# Minibinder variants against a Nitrosopumilus Lrp/AsnC domain protein

A phenylalanine on one of the target's strands sits at the heart of this site, where the binder's sheet and second helix both meet it. The target is the Lrp/AsnC ligand binding domain-containing protein from Nitrosopumilus sp., and its partner is a 93-residue minibinder. All structures and effects on binding described here are computed, not measured at the bench.

Target sequence: MIGSFVLLNCKKNREKEVMMQLKKIPEIKEIQCLTGPYDILIKVESPTIEELNETITWKIRKISDVRTTYTLKINEEATDCKDDN

Starting binder: SPIYINIEANVDVDKEFIKRIREAVRKVEKEEGVKIRVTVRRTKKGKTLIRIKEGKNTLILRFRGKTISIEMSDNSLMFEIFAAVVKVILSHQ

Each step mutates the parent sequence, meaning the best design so far. Residues belong to the binder unless marked as the target's.

## Step 1: I21L, E23K and T67I

Ile21 and Glu23 in helix 1 and Thr67 in strand 5 have no lasting contact with the target. Mutating them is predicted to leave binding about unchanged, and the parent sequence stays. The replacements also lie off the interface, which probably explains the tolerance, although Asn6 loses its hydrogen bond to target Thr79.

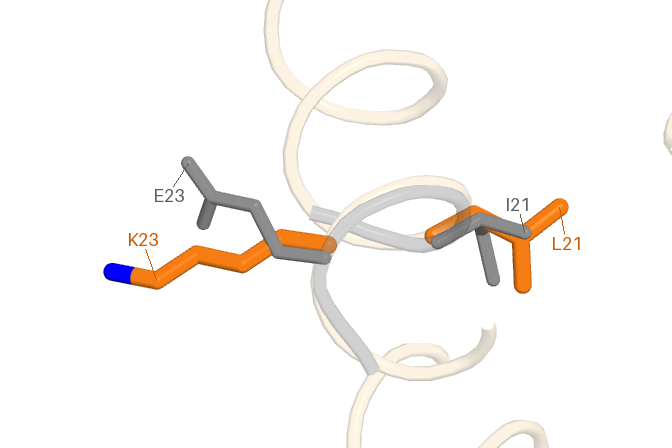
I21L and E23K, with no target residue near enough to draw; close-ups show old side chains in gray, new ones in orange and target residues in blue. Here and below, any dashes link polar atoms that lie close in one sampled model; the discussion ignores those that don't recur across predictions.

## Step 2: I3D and N6D

In strand 1, Ile3 rests against target Ile74 and Asn6 hydrogen-bonds to target Thr79. The double mutant is expected to bind less avidly than the parent sequence and is dropped. It cannot be placed reliably on the target. Two new carboxylates may be repelled by the target's acidic loop, but neither mutation can be blamed alone.

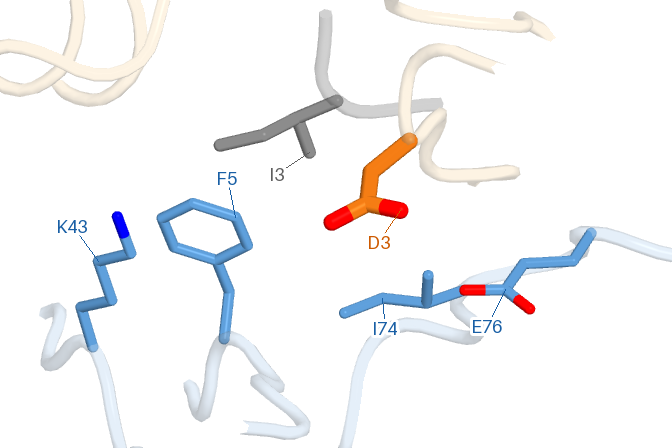
I3D with target Phe5, Lys43, Ile74 and Glu76.

## Step 3: K87S

Lys87 in helix 2 lies against target Thr35 and hydrogen-bonds to it. The predicted effect of K87S is strongly favorable, and the mutant becomes the parent sequence. Ser87 holds no persistent contact here, while Ile3 gains one with target Phe5. Removing a long side chain may let the binder settle better.

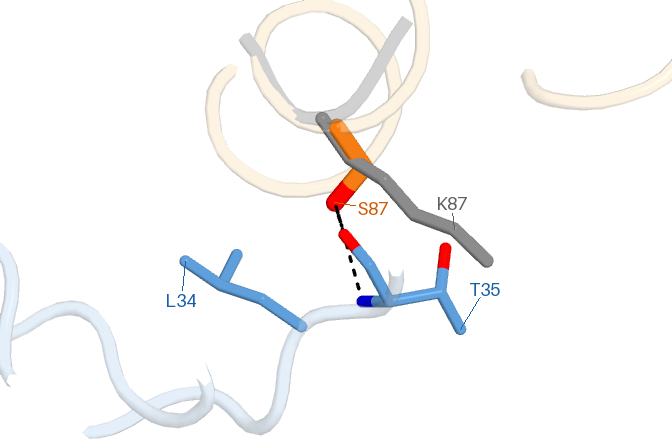
K87S with target Leu34 and Thr35.

## Step 4: K45E

Lys45, in a loop, grazes target Asp83. K45E leaves predicted binding essentially unchanged and is not kept. Glu45 stays clear of the target, and Arg64 loses a hydrogen bond to the backbone of target Asp80. Charge at so marginal a contact seems to matter little.

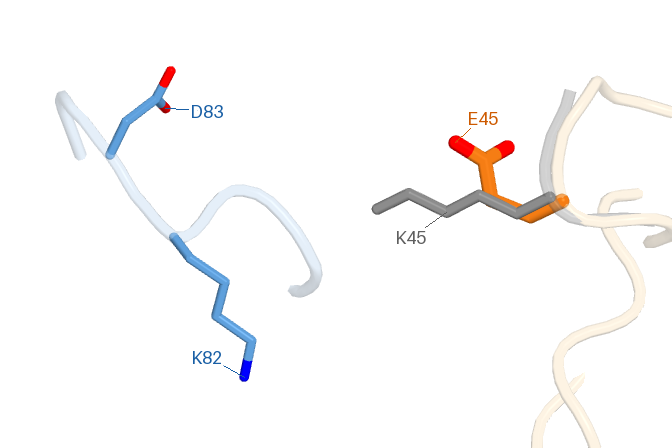
K45E with target Lys82 and Asp83.

## Step 5: R41Y, K45Q and F79W

Arg41 in strand 2 and Lys45 brush target Asp84 and Asp83 respectively, while Phe79 in helix 2 nestles among target Phe5, Gln32 and Leu41. The triple mutant is expected to bind far less avidly than the parent sequence and is discarded. Its position on the target is uncertain. Tryptophan may be too bulky here, though this step does not isolate it.

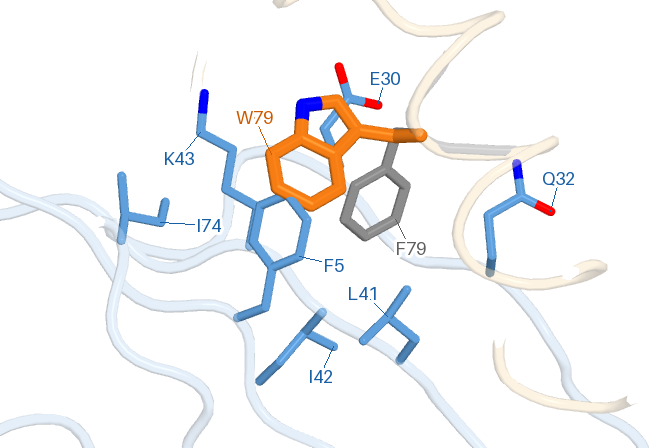
F79W laid onto the parent sequence's pose, with target residues including Phe5, Gln32 and Leu41.

## Step 6: L90A

Leu90, late in helix 2, makes light contact with target Tyr38. L90A is computed to be strongly unfavorable, so leucine stays. Ala90 meets target Tyr70, while Ile3 and Ile5 both lose target Ile74. The leucine may help position the whole binder despite its modest contact.

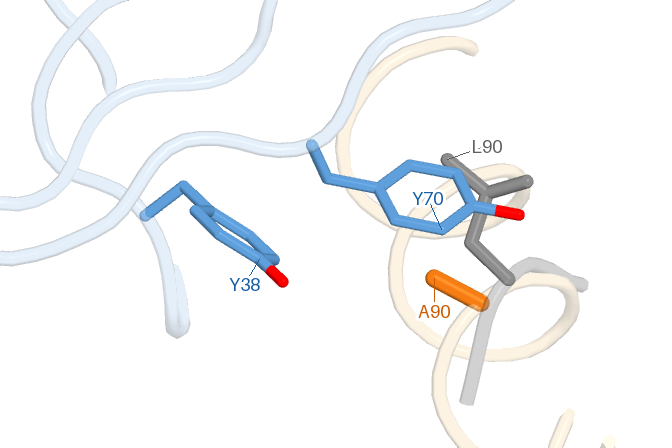
L90A with target Tyr38 and Tyr70, the old binder laid onto the new pose.

## Step 7: L49I and S91V

Leu49 in strand 3 just reaches target Asp84, and Ser91 in helix 2 has no regular partner on the target. The pair is predicted to strengthen binding, and both mutations enter the parent sequence. Ile49 sits against target Asp84, and Val91 skims target Gly36 and Pro37. Arg41 gains a hydrogen bond to the backbone of target Asp84, while Thr43 and the Lys44 backbone engage target Asn85. A better hold on the target's tail could explain the gain, which belongs to the pair.

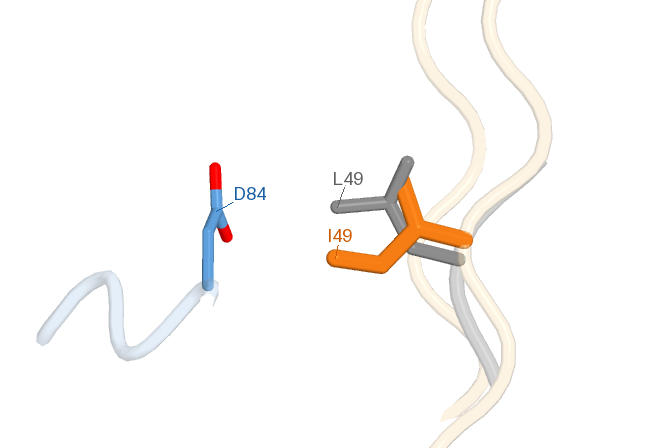
L49I with target Asp84.

## Step 8: A83S and V91N

In helix 2, Ala83 contacts target Gln32, and Val91 lightly meets target Gly36 and Pro37. This mutant is expected to bind less avidly than the parent sequence and is set aside. Ser83 keeps the same partner, and Asn91 hydrogen-bonds to the backbone of target Thr35. The new bonding may not repay the cost of taking polar groups out of water.

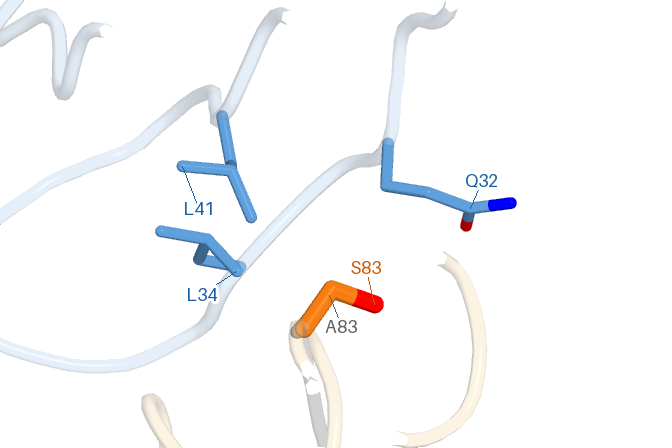
A83S with target Gln32, Leu34 and Leu41.

## Step 9: M72F

Met72 in strand 5 leans on target Phe5. The modelled effect of M72F is strongly unfavorable, and methionine is retained. Phe72 still reaches target Phe5, but Phe82 loses target Leu72. A rigid ring probably fits this cluster less well than a flexible chain.

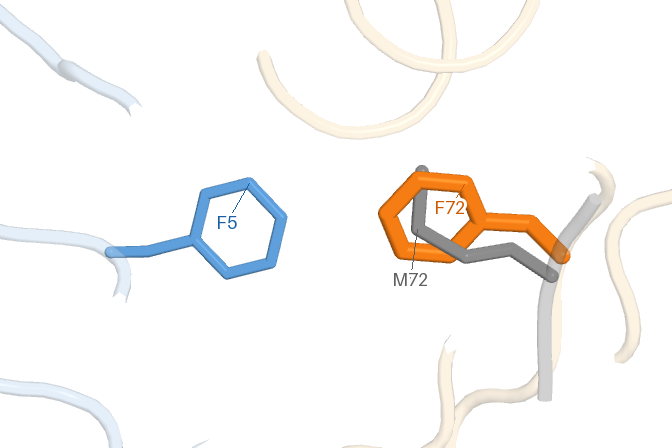
M72F with target Phe5.

## Step 10: I3G

Ile3 now touches both Phe5 and Ile74 of the target. I3G is predicted to weaken binding greatly and is not adopted. Gly3 only grazes target Ile74 and Asn75. Glycine removes the side chain's packing and may also loosen strand 1.

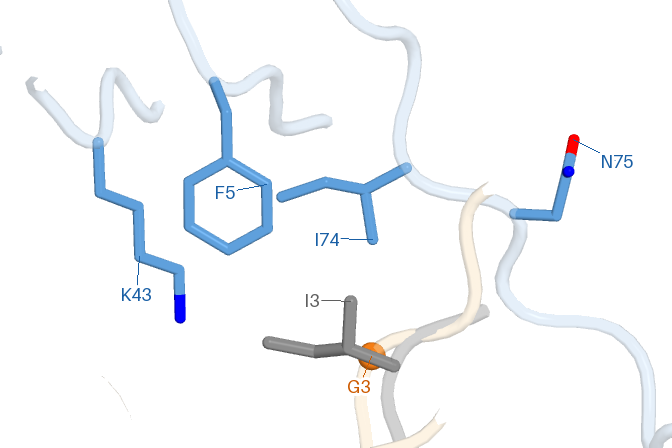
I3G with target Phe5, Lys43, Ile74 and Asn75.

## Step 11: I3N and S87T

Ile3 spans target Phe5 and Ile74, and in the current parent sequence Ser87 hydrogen-bonds to the backbone of target Thr35. The mutant is expected to bind much as the parent sequence does and is not carried forward. Asn3 keeps target Ile74 and hydrogen-bonds to target Lys43, while Thr87 brushes target Leu34 and Thr35. Position 3 apparently accepts a neutral polar side chain that finds a partner.

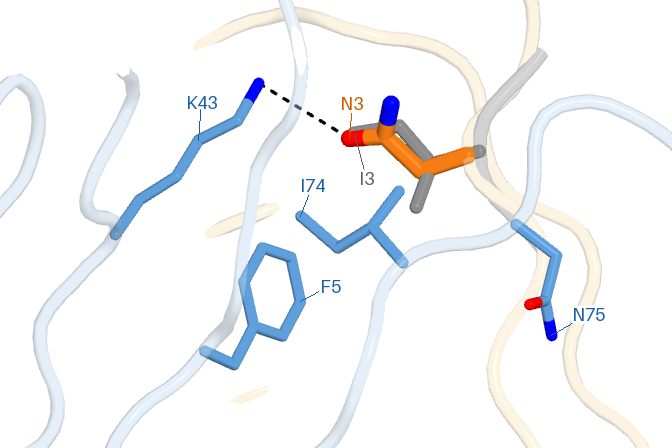
I3N with target Phe5, Lys43, Ile74 and Asn75.

## Step 12: I5D and R62S

Ile5 in strand 1 presses against target Phe5 and Ile74, and Arg62 in strand 4 forms a salt bridge with target Asp84. The prediction for this pair is strongly unfavorable, so the parent sequence stands. The binder shifts, Asp5 skims target Lys73 and Asn75, and Ser62 falls out of contact. A charge in a hydrophobic patch and the missing salt bridge could both contribute.

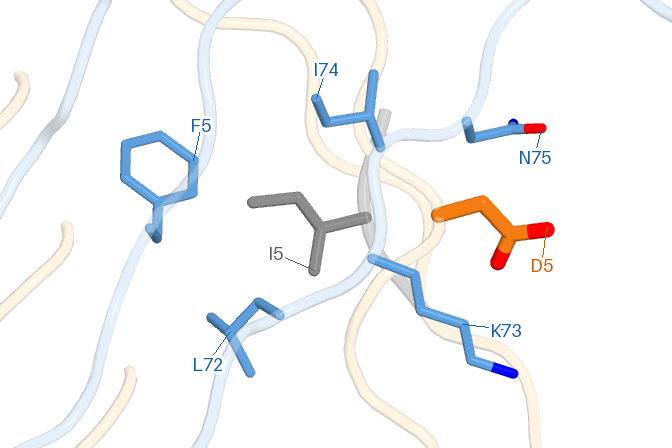
I5D with target Phe5, Leu72, Lys73, Ile74 and Asn75.

## Step 13: S1R, E71W and M72L

Ser1 at the N-terminus and Glu71 in strand 5 have no consistent target contact, whereas Met72 meets target Phe5. Together the mutations are predicted to weaken binding sharply, and none is kept. No new residue engages the target, and Ser76 loses its hydrogen bond to target Glu30. Losing the methionine is a plausible cause, given M72F, but the other mutations may share responsibility.

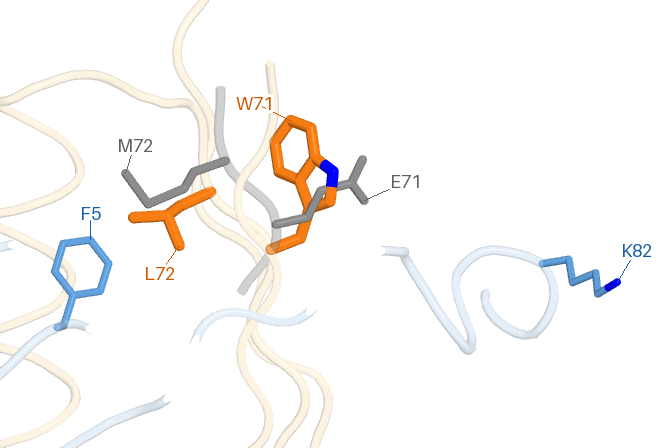
E71W and M72L with target Phe5 and Lys82.

## Step 14: F79W and E80D

Phe79 occupies a pocket formed by target Phe5, Glu30 to Gln32 and Leu41 to Lys43, and Glu80 lies against target Gln32. The mutant is expected to bind far less avidly than the parent sequence and is dropped. Trp79 retains only target Phe5, Gln32 and Leu41, and Asp80 grazes target Cys33 and Leu34. The binder moves, breaking the backbone hydrogen bond between Tyr4 and target Asn75. Both variants containing Trp79 fare badly, which suggests crowding, although neither tests it alone.

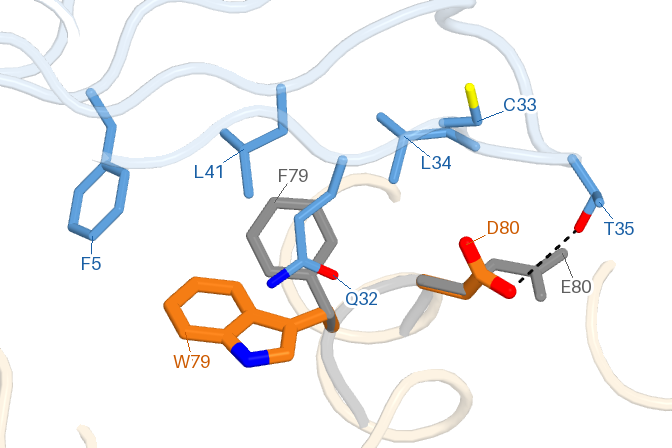
F79W and E80D with target residues including Phe5, Gln32 and Leu41, the old binder laid onto the new pose.

## Step 15: A83L

Ala83 sets its methyl group against target Gln32. A83L is strongly unfavorable in the prediction, so alanine stays. No dependable arrangement of the complex emerges, leaving no contacts to explain the result. Helix 2 may run too close to the target for anything larger, which would also fit the Ser83 variant.

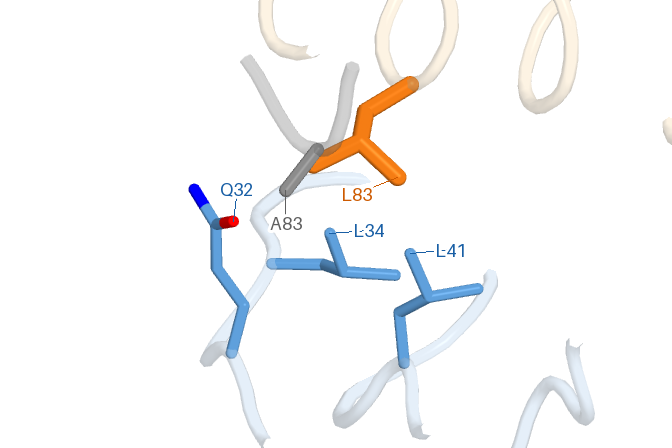
A83L with target Gln32, Leu34 and Leu41.

## Step 16: I5V, R20E and E80K

Ile5 contacts target Phe5 and Ile74, Arg20 in helix 1 is off the interface, and Glu80 contacts target Gln32. The three mutations are predicted to strengthen binding and join the parent sequence. Val5 keeps both partners and adds target Leu72, Glu20 remains uninvolved, and Lys80 only brushes target Gln32. Valine may fit more snugly, and lysine may suit an acidic target, but their effects cannot be separated.

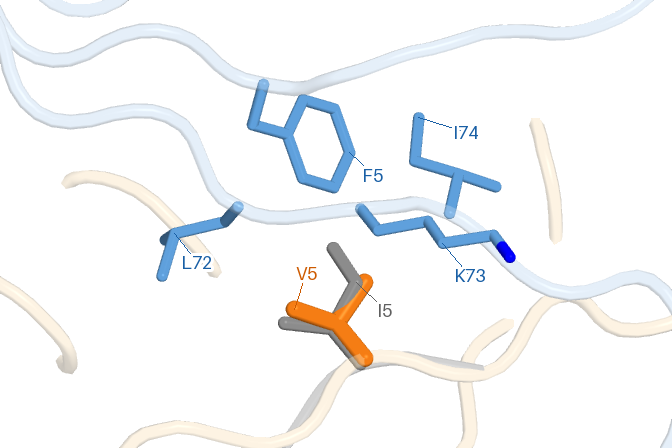
I5V with target Phe5, Leu72, Lys73 and Ile74.

## Step 17: S69N

Ser69 in strand 5 has a glancing contact with target Asp80. The S69N mutant is expected to bind about as well as the parent sequence, which is retained. Asn69 makes the same faint contact. Arg64 loses its salt bridge to target Asp80, apparently at little cost.

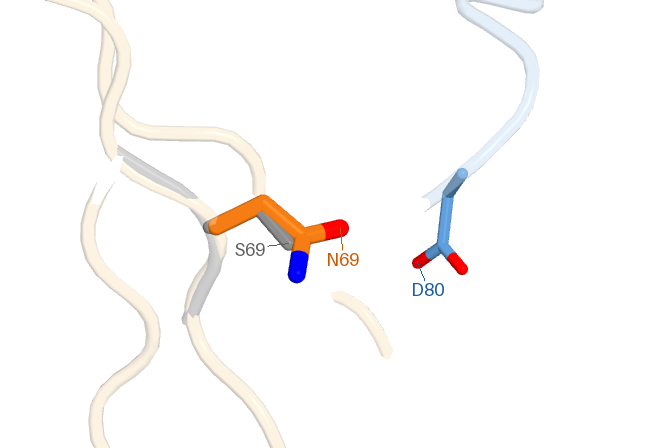
S69N with target Asp80.

## The resulting design

The best design is that of step 16, carrying I5V, R20E, L49I, E80K, K87S and S91V. It is predicted to bind far better than the start, with a confidently modelled interface.

Final binder: SPIYVNIEANVDVDKEFIKEIREAVRKVEKEEGVKIRVTVRRTKKGKTIIRIKEGKNTLILRFRGKTISIEMSDNSLMFKIFAAVVSVILVHQ

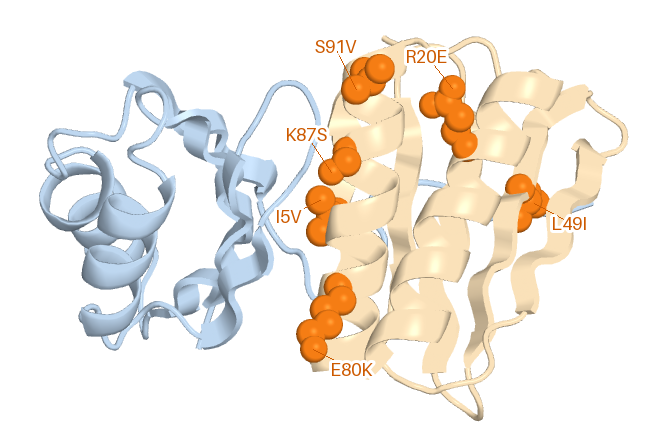
The whole final complex, with the target in pale blue, the binder in pale orange and side chains that differ from the start as orange spheres.

## What this target wants from a binder

The predictions favor a closely fitted hydrophobic cluster around target Phe5, built from Ile3, Val5, Met72, Phe79 and Phe82. Position 3 needs a side chain that reaches target Ile74, position 5 suits a branched nonpolar one, and position 72 prefers flexible methionine. Along helix 2, they favor phenylalanine at 79, alanine at 83, a small hydroxyl-bearing residue at 87 and leucine at 90, beside target Tyr38.

Around this core, the Tyr4 backbone pairs with target Asn75, and Arg41, Lys45, Arg51, Arg62 and Arg64 meet the target's acidic tail, where some individual contacts appear dispensable. The predictions argue against extra bulk at 72, 83 and probably 79, against lysine at 87, and against cutting back the side chains at 3 or 90. Aspartate in strand 1 also looks best avoided, though it appears only in combined mutations.